# A helical minibinder against a Sel1 repeat protein

The target was a Sel1 repeat family protein from Rodentibacter, represented by a sequence that may be only one of its domains. The site was a broad, mostly helical surface with adjoining loops, mixing nonpolar and charged side chains.

Target sequence: MFGLFNKLFGSEENETKRTQKKIHDIVTSIENERKSKSKSRWDFDDVYRRATEEQEPTYKFLLGQIYYYGDGDIKPDYEKSIYWYTEAALSGDLPAMVHLGCFYREGDCGVEIDIEKAKYWFREAKKGGYNLNKDILEFISN

Starting binder, 92 residues: MDPELRFIVSSLEELQEDLRELLEKLMNASDEEVKKLVEGFLKKVKEAFENFIIYLKRNRESPEIVKKAIELYREVREFMIEEIEEILEERN

In silico complex, binder last:
Amino acid sequence: MFGLFNKLFGSEENETKRTQKKIHDIVTSIENERKSKSKSRWDFDDVYRRATEEQEPTYKFLLGQIYYYGDGDIKPDYEKSIYWYTEAALSGDLPAMVHLGCFYREGDCGVEIDIEKAKYWFREAKKGGYNLNKDILEFISN
Amino acid sequence: MDPELRFIVSSLEELQEDLRELLEKLMNASDEEVKKLVEGFLKKVKEAFENFIIYLKRNRESPEIVKKAIELYREVREFMIEEIEEILEERN
């Protein structure tokens, strides 16, 4: 009895830990590359044009990211970041909805905590097909 | 860590528990149900990693980072298929 389950779950547990370590290493690499500020990652004028003149939701989201982290000579500006994430979310950008949900849940990006706004944006992301994790699904189940 | 990356990581980590739940279902599933359950699960694995890769490309992460994510997907999928095949053979 223990032999089959121990063999199967023991192997799964070892592979789970290896997978989690590899995910962590990738995340660390991402964070290290983002901390390098010697060069901009984005063509700001192009992103701005596509967001404003062509109204592309993905580029509205990118403006939100640029103002959240900064990019080259563009300094972080949380008021502009929230504005552009909100414009992206209103245009249907699911990643922007998830960002807003987290910001209002945690009081990040210069906003006050607003649990009902957090739930609203997570529910909109779910309606749009974003795969929310189990923690957030429980959070919005009220 | 940015909120979207945090959710992507959590979704990838949830796949391990999802596999455990699937293997338990397969122990008692009819042959007709096995195909549906396995296909649905592998689709979920693929979609979770596709979201990760899309995220990395959209944020212009280096090609090396994107390659690591693709390799991780292949390794995780192969392992999960092996676990599924092993349980199906053992229940016979």

Each mutant was made from the parent sequence, meaning the best design up to that point, and compared with it. All structures and effects came from computational modelling of the complex, and none was measured.

## E75D

Binder Glu75, in helix 3, formed a salt bridge with target Lys22. Shortening it to aspartate left predicted affinity about the same, and the parent sequence was kept. Asp75 made the same bridge, suggesting that the flexible lysine could reach either acid.

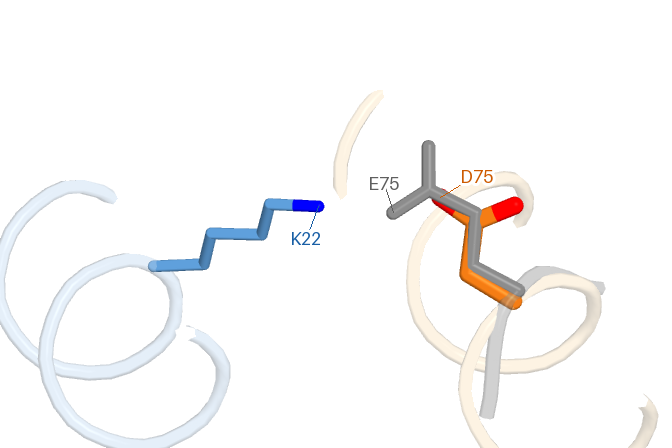
E75D beside target Lys22, with the old side chain gray, the new one orange and target residues blue. In every panel, a dashed line is a polar contact in that particular model; some don't hold up in repeat predictions, and the text doesn't count them.

## P3V, L19F and E61K

In the binder's first helix, Pro3 rested on target His99, Cys102 and Phe103, while Leu19 grazed target Glu12. Binder Glu61, in a loop, paired with target Arg34 and Arg41, lying against Ile30 and near the like charge of Glu33.

The mutant was predicted to bind more weakly and was dropped. It could not be placed reliably on the target. A lysine facing arginines may have been repelled, but the other edits could also have contributed.

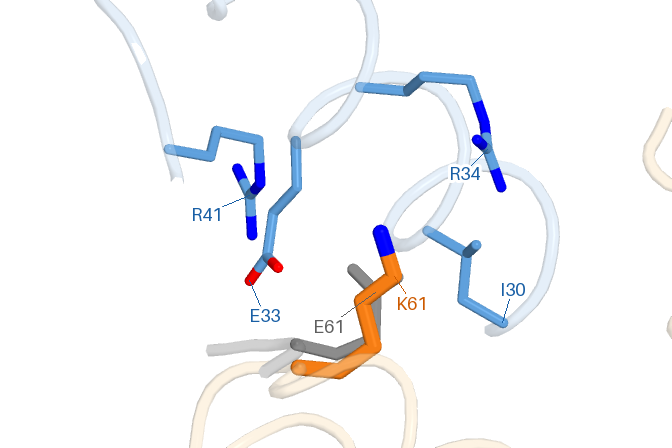
E61K with target Ile30, Glu33, Arg34 and Arg41.

## E4L, R6Y and E90L

Binder Glu4 lay against target Pro95 and His99, and binder Arg6 formed a salt bridge with target Glu106. Binder Glu90, in helix 3, touched target Leu4.

Predicted affinity fell, so the parent sequence stayed. The binding geometry was too uncertain to interpret. Tyrosine could not have supplied the positive charge of Arg6, one possible cost among the three edits.

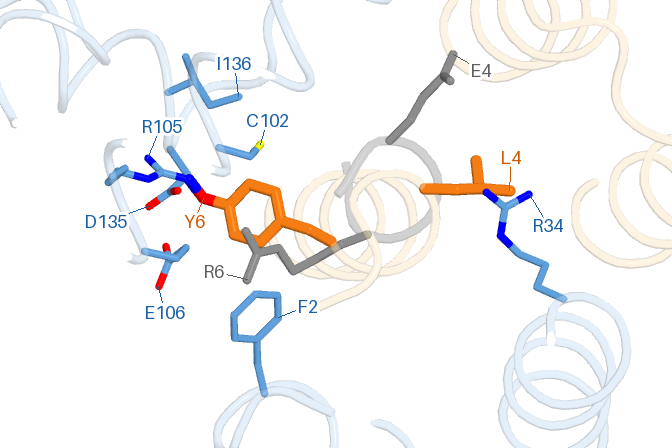
E4L and R6Y with target Phe2, Arg34, Cys102, Arg105, Glu106, Asp135 and Ile136.

## R20K, K57A and E61Y

Binder Arg20 lay on target Phe9 and paired with Glu12, whereas binder Lys57 had no lasting partner. Binder Glu61 bridged to target Arg34 and Arg41.

Predicted binding hardly changed, and the edits were not retained. Lys20 only brushed the arginine's partners, and Ala57 made no steady contact. Tyr61 settled against target Ile30 and Glu33 and hydrogen-bonded to Arg34, perhaps making up for the lost salt bridges.

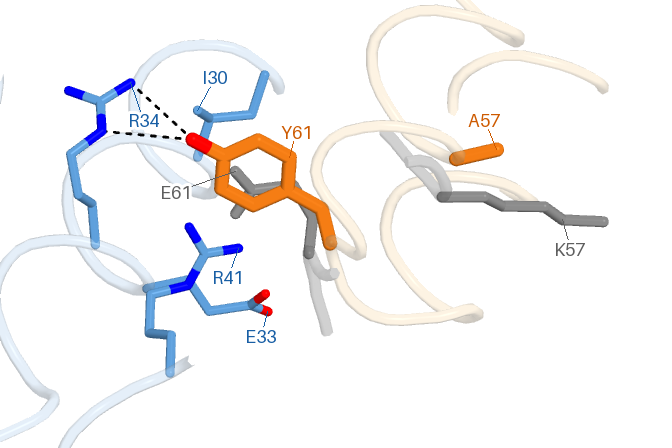
E61Y and K57A with target Ile30, Glu33, Arg34 and Arg41.

## L5F

Binder Leu5, in helix 1, scarcely reached target Val27 and Ile30. With phenylalanine there, the mutant was predicted to bind more tightly and became the parent sequence.

Phe5 packed against both residues, probably because its larger ring spanned a gap that leucine had left. Contacts shifted elsewhere too, with binder Asn51 meeting target Tyr130 and binder Val9 leaving target Ile23, but the gain belonged to this single edit.

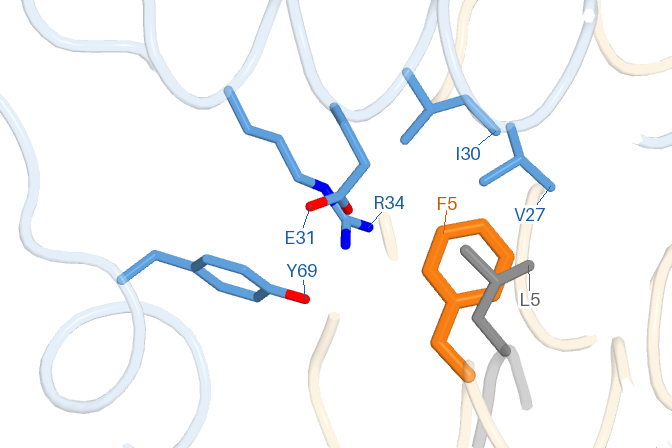
L5F with target Val27, Ile30, Glu31, Arg34 and Tyr69.

## V9Q, F79H and E90V

Binder Val9 sat at the fringe of target Ile23 and Val27. In the binder's third helix, Phe79 covered target Glu12 and Glu15, and Glu90 touched target Leu4.

The mutant was expected to bind about as well as the parent sequence, which was kept. Gln9 reached target Val27, His79 retained only Glu15, and Val90 met Leu4 and Leu8. Small gains and losses may have cancelled.

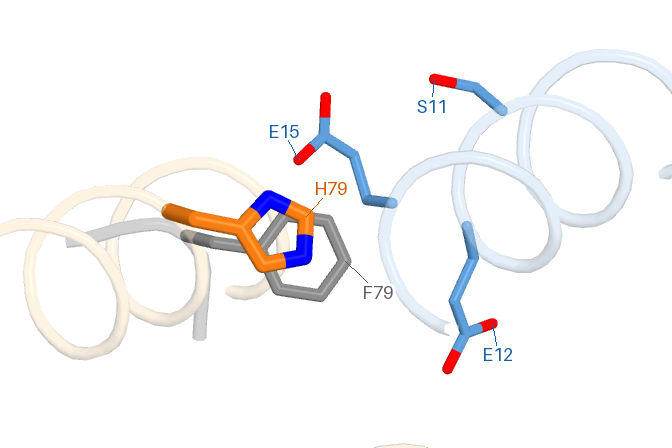
F79H with target Ser11, Glu12 and Glu15.

## E4L, Q16L and E90L

Binder Glu4 now hydrogen-bonded to target His99 and Tyr130 while lying against Pro95 and His99. Binder Gln16 touched target Thr16, and binder Glu90 touched target Leu4.

Predicted affinity rose sharply, and all three leucines were carried forward. Binder Leu4 nestled among target Phe61, Pro95, Val98 and His99, a largely nonpolar pocket that probably suited it better than a carboxylate. Leu16 spanned target Thr16 and Thr19, and Leu90 met target Met1 and Leu4.

No single edit could be credited. E4L and E90L had fared poorly alongside R6Y, which cast suspicion on that edit, although L5F and Q16L had also been absent then.

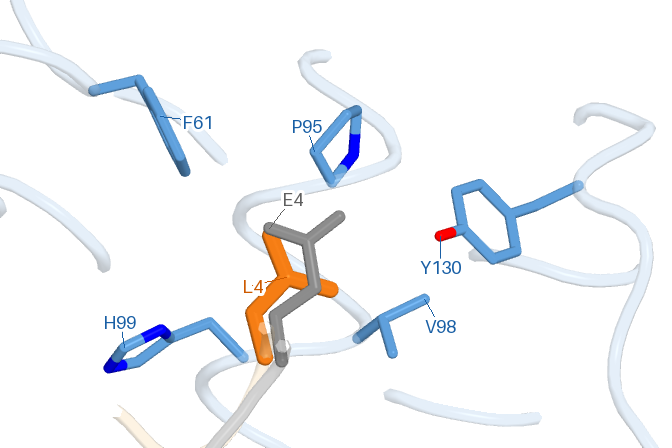
E4L with target Phe61, Pro95, Val98, His99 and Tyr130.

## L19R, E75D and E86M

Binder Leu19 lay against target Glu12, binder Glu75 paired with target Lys22, and binder Glu86 touched target Leu8. The mutant was expected to be a stronger binder and replaced the parent sequence.

Arg19 formed a salt bridge with target Glu12 and hydrogen bonds to its backbone and to Thr16. Asp75 kept the lysine bridge, and Met86 offered Leu8 a nonpolar neighbor. Since E75D alone had been neutral earlier, the gain probably came from L19R, E86M or both.

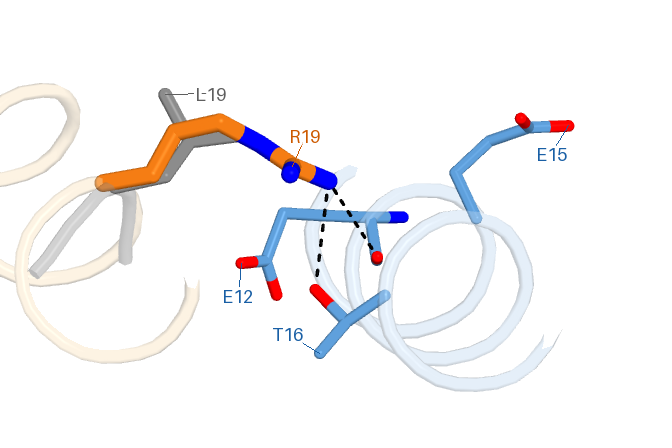
L19R with target Glu12, Glu15 and Thr16.

## N51F

Binder Asn51, in helix 2, rested on target Tyr130 and hydrogen-bonded to the backbone of Asn131. Replacing it with phenylalanine lowered predicted affinity, and the edit was discarded.

The ring contacted target Pro95 and Tyr130 but could not make the hydrogen bond. Binder Phe7 also lost touch with target Leu132, and binder Ser11 packed less against Asn133. The added bulk may have disturbed the fit along this target loop.

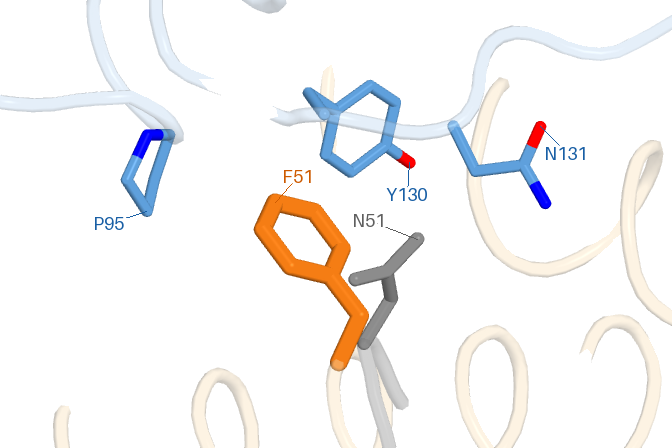
N51F with target Pro95, Tyr130 and Asn131.

## N51W, N59S and I65W

Binder Asn51 bonded to the backbone of target Asn131. Binder Asn59 hydrogen-bonded to target Gln65 and, through a backbone contact, to Arg41, while binder Ile65 lay on target Ser29 and Ile30.

The mutant was predicted to bind far more weakly and was set aside. No dependable arrangement of the complex emerged. Crowding by the tryptophans was plausible, in keeping with N51F, but could not be separated from the effect of N59S.

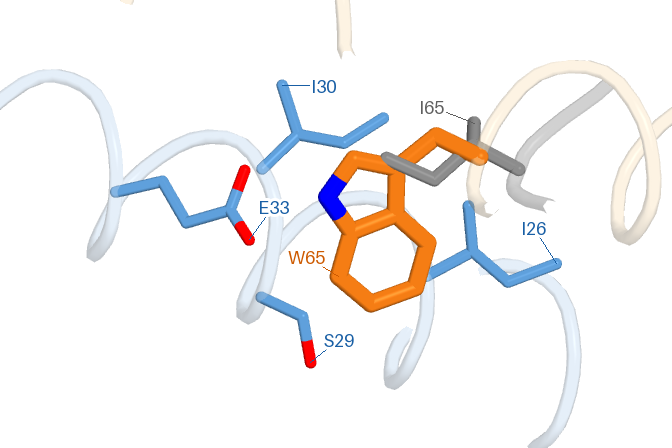
I65W with target Ile26, Ser29, Ile30 and Glu33.

## E13Y, E61F and F79T

Binder Glu13 had no steady partner, binder Glu61 paired with target Arg34 and Arg41, and binder Phe79 touched target Glu15. Predicted affinity held level, and the parent sequence remained.

Tyr13 reached target Gln20 and Ile23 and bonded to the backbone of His24. Phe61 lay against target Ile30, Glu33 and both arginines, and Thr79 kept Glu15. These contacts brought no net benefit, possibly because the salt bridges were gone and binder Phe5 had slipped off target Val27.

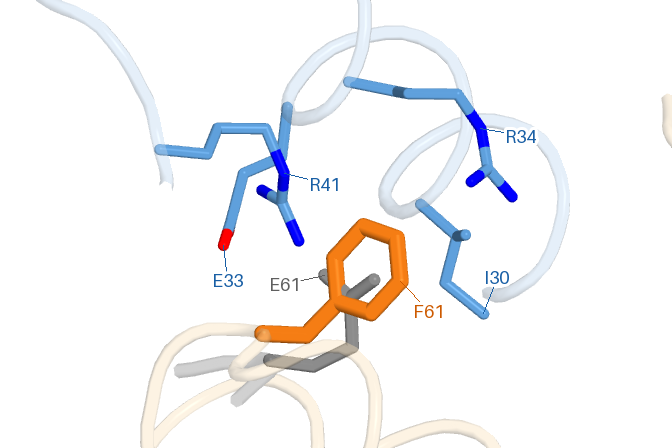
E61F with target Ile30, Glu33, Arg34 and Arg41.

## F79T

Here binder Phe79, which touched target Glu15, was replaced on its own. The modelled affinity was essentially unchanged, and the edit was not adopted. Threonine kept the contact, so the aromatic ring appeared dispensable, consistent with the earlier histidine variant.

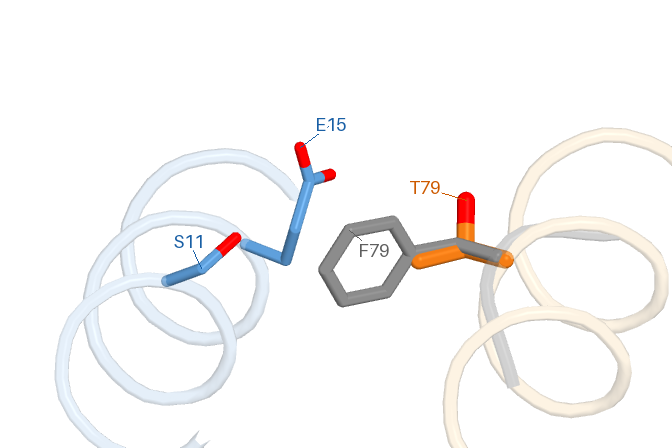
F79T with target Ser11 and Glu15.

## L4E, F5K and L16E

Binder Leu4 occupied the pocket of target Phe61, Pro95, Val98 and His99. Binder Phe5 covered target Val27 and Ile30, and binder Leu16 lay on target Thr16 and Thr19.

Predicted affinity fell steeply, and the parent sequence was kept. The model found no convincing placement for the mutant. Charged groups are costly to strip of water, so putting them against these uncharged patches probably undermined helix 1 as a binding surface.

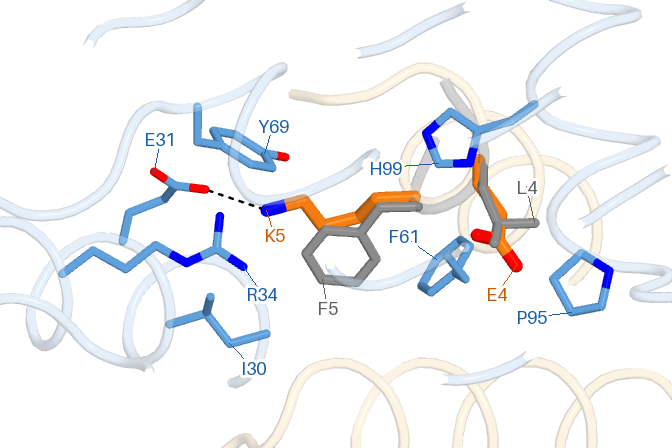
L4E and F5K with target Ile30, Glu31, Arg34, Phe61, Tyr69, Pro95 and His99.

## P3L, L4I and M86I

Binder Pro3 fitted against target Tyr68, His99, Cys102 and Phe103. Next to it, binder Leu4 reached target Phe61 in its pocket, while binder Met86 touched target Leu8.

The mutant was expected to be a much weaker binder and was not kept. Leu3 lost target Tyr68 and approached Asp108, Ile4 lost Phe61, and Ile86 still touched Leu8. All the replacements were nonpolar, which suggested that shape mattered as well as hydrophobicity, though the responsible edit was not isolated.

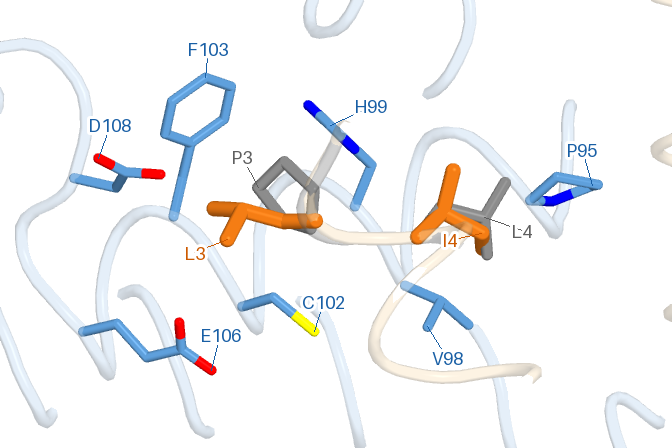
P3L and L4I with target Pro95, Val98, His99, Cys102, Phe103, Glu106 and Asp108.

## F7E, R60G and E61P

Binder Phe7 was enclosed by target Val98, Cys102, Tyr130, Leu132, Asn133 and Ile136. In the binder's loop, Arg60 lay on target Trp42 and Glu61 paired with target Arg34 and Arg41.

A large drop in predicted affinity left the parent sequence in place. Glu7 hydrogen-bonded to target Asn133 but packed only against Ile136, while Gly60 and Pro61 made just glancing contacts. The emptied pocket and the loosened loop could each have contributed.

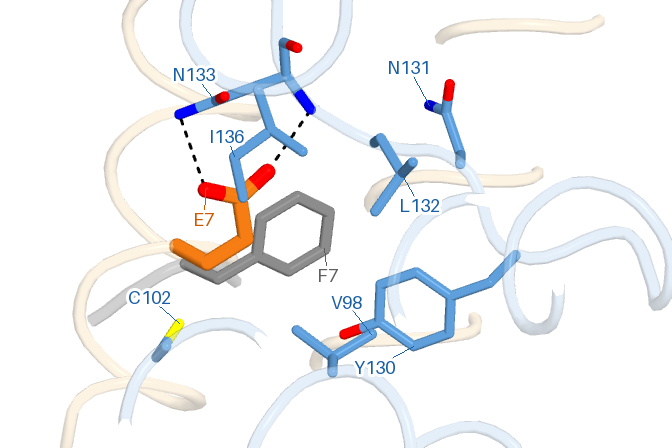
F7E with target Val98, Cys102, Tyr130, Asn131, Leu132, Asn133 and Ile136.

## F7Y, E24R and I65V

Binder Phe7 filled the pocket that included target Leu132. Binder Glu24 touched target Phe9, and binder Ile65 lay on target Ser29 and Ile30.

The mutant was predicted to bind more weakly and was dropped. Tyr7 kept most of the pocket and bonded to the backbone of target Asn133, but lost Leu132. Arg24 found no steady partner, and Val65 retained only target Ile30. The new hydrogen bond apparently did not repay the combined loss of packing.

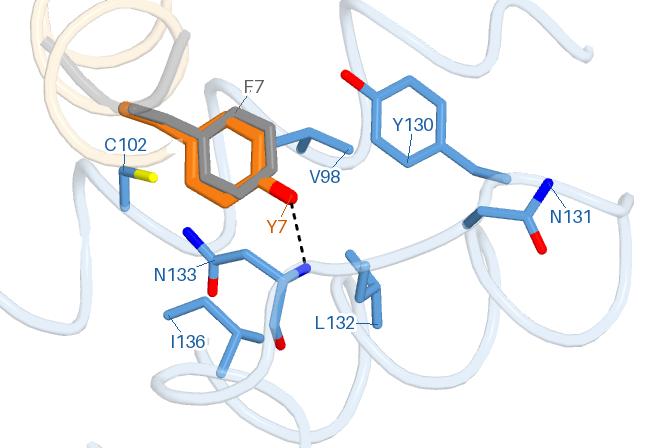
F7Y with target Val98, Cys102, Tyr130, Asn131, Leu132, Asn133 and Ile136.

## The resulting design

The best design carried E4L, L5F, Q16L, L19R, E75D, E86M and E90L. It was predicted to bind far more tightly than the starting binder, with a confidently modelled interface.

Final sequence: MDPLFRFIVSSLEELLEDRRELLEKLMNASDEEVKKLVEGFLKKVKEAFENFIIYLKRNRESPEIVKKAIELYRDVREFMIEEIEMILELRN

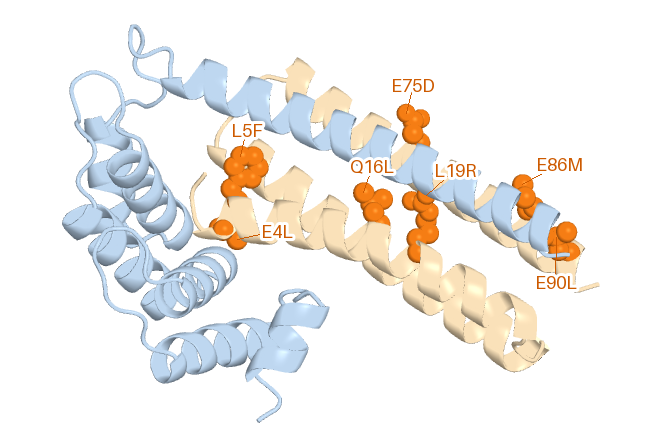
The final complex, with the target pale blue, the binder pale orange and side chains that differ from the start as orange spheres.

## What the predictions favored

The predictions favored a closely fitted, nonpolar start to binder helix 1. Pro3 sat against target Tyr68 and Phe103, Leu4 reached Phe61, Phe5 covered Val27 and Ile30, and Phe7 filled the pocket lined by Val98, Leu132 and Ile136. Further nonpolar residues at binder positions 16, 86 and 90 accompanied gains along the target's first helix. Among the gains, only that of Phe5 was established by a single edit.

The favored polar residues had specific partners: binder Arg6 with target Glu106 and Asp108, binder Arg19 with target Glu12, and binder Asn51 with the backbone of target Asn131. Other binder positions were more forgiving, with either acid serving at 75, smaller residues at 79, and glutamate or an aromatic ring at 61.

The predictions argued against a bulky ring at binder position 51. With less certainty, because the edits came in groups, they also disfavored charge at 4, 5, 7 and 16, reshaping Pro3 or Leu4, tyrosine at 6 or 7, lysine or proline at 61, and changing the size of Ile65.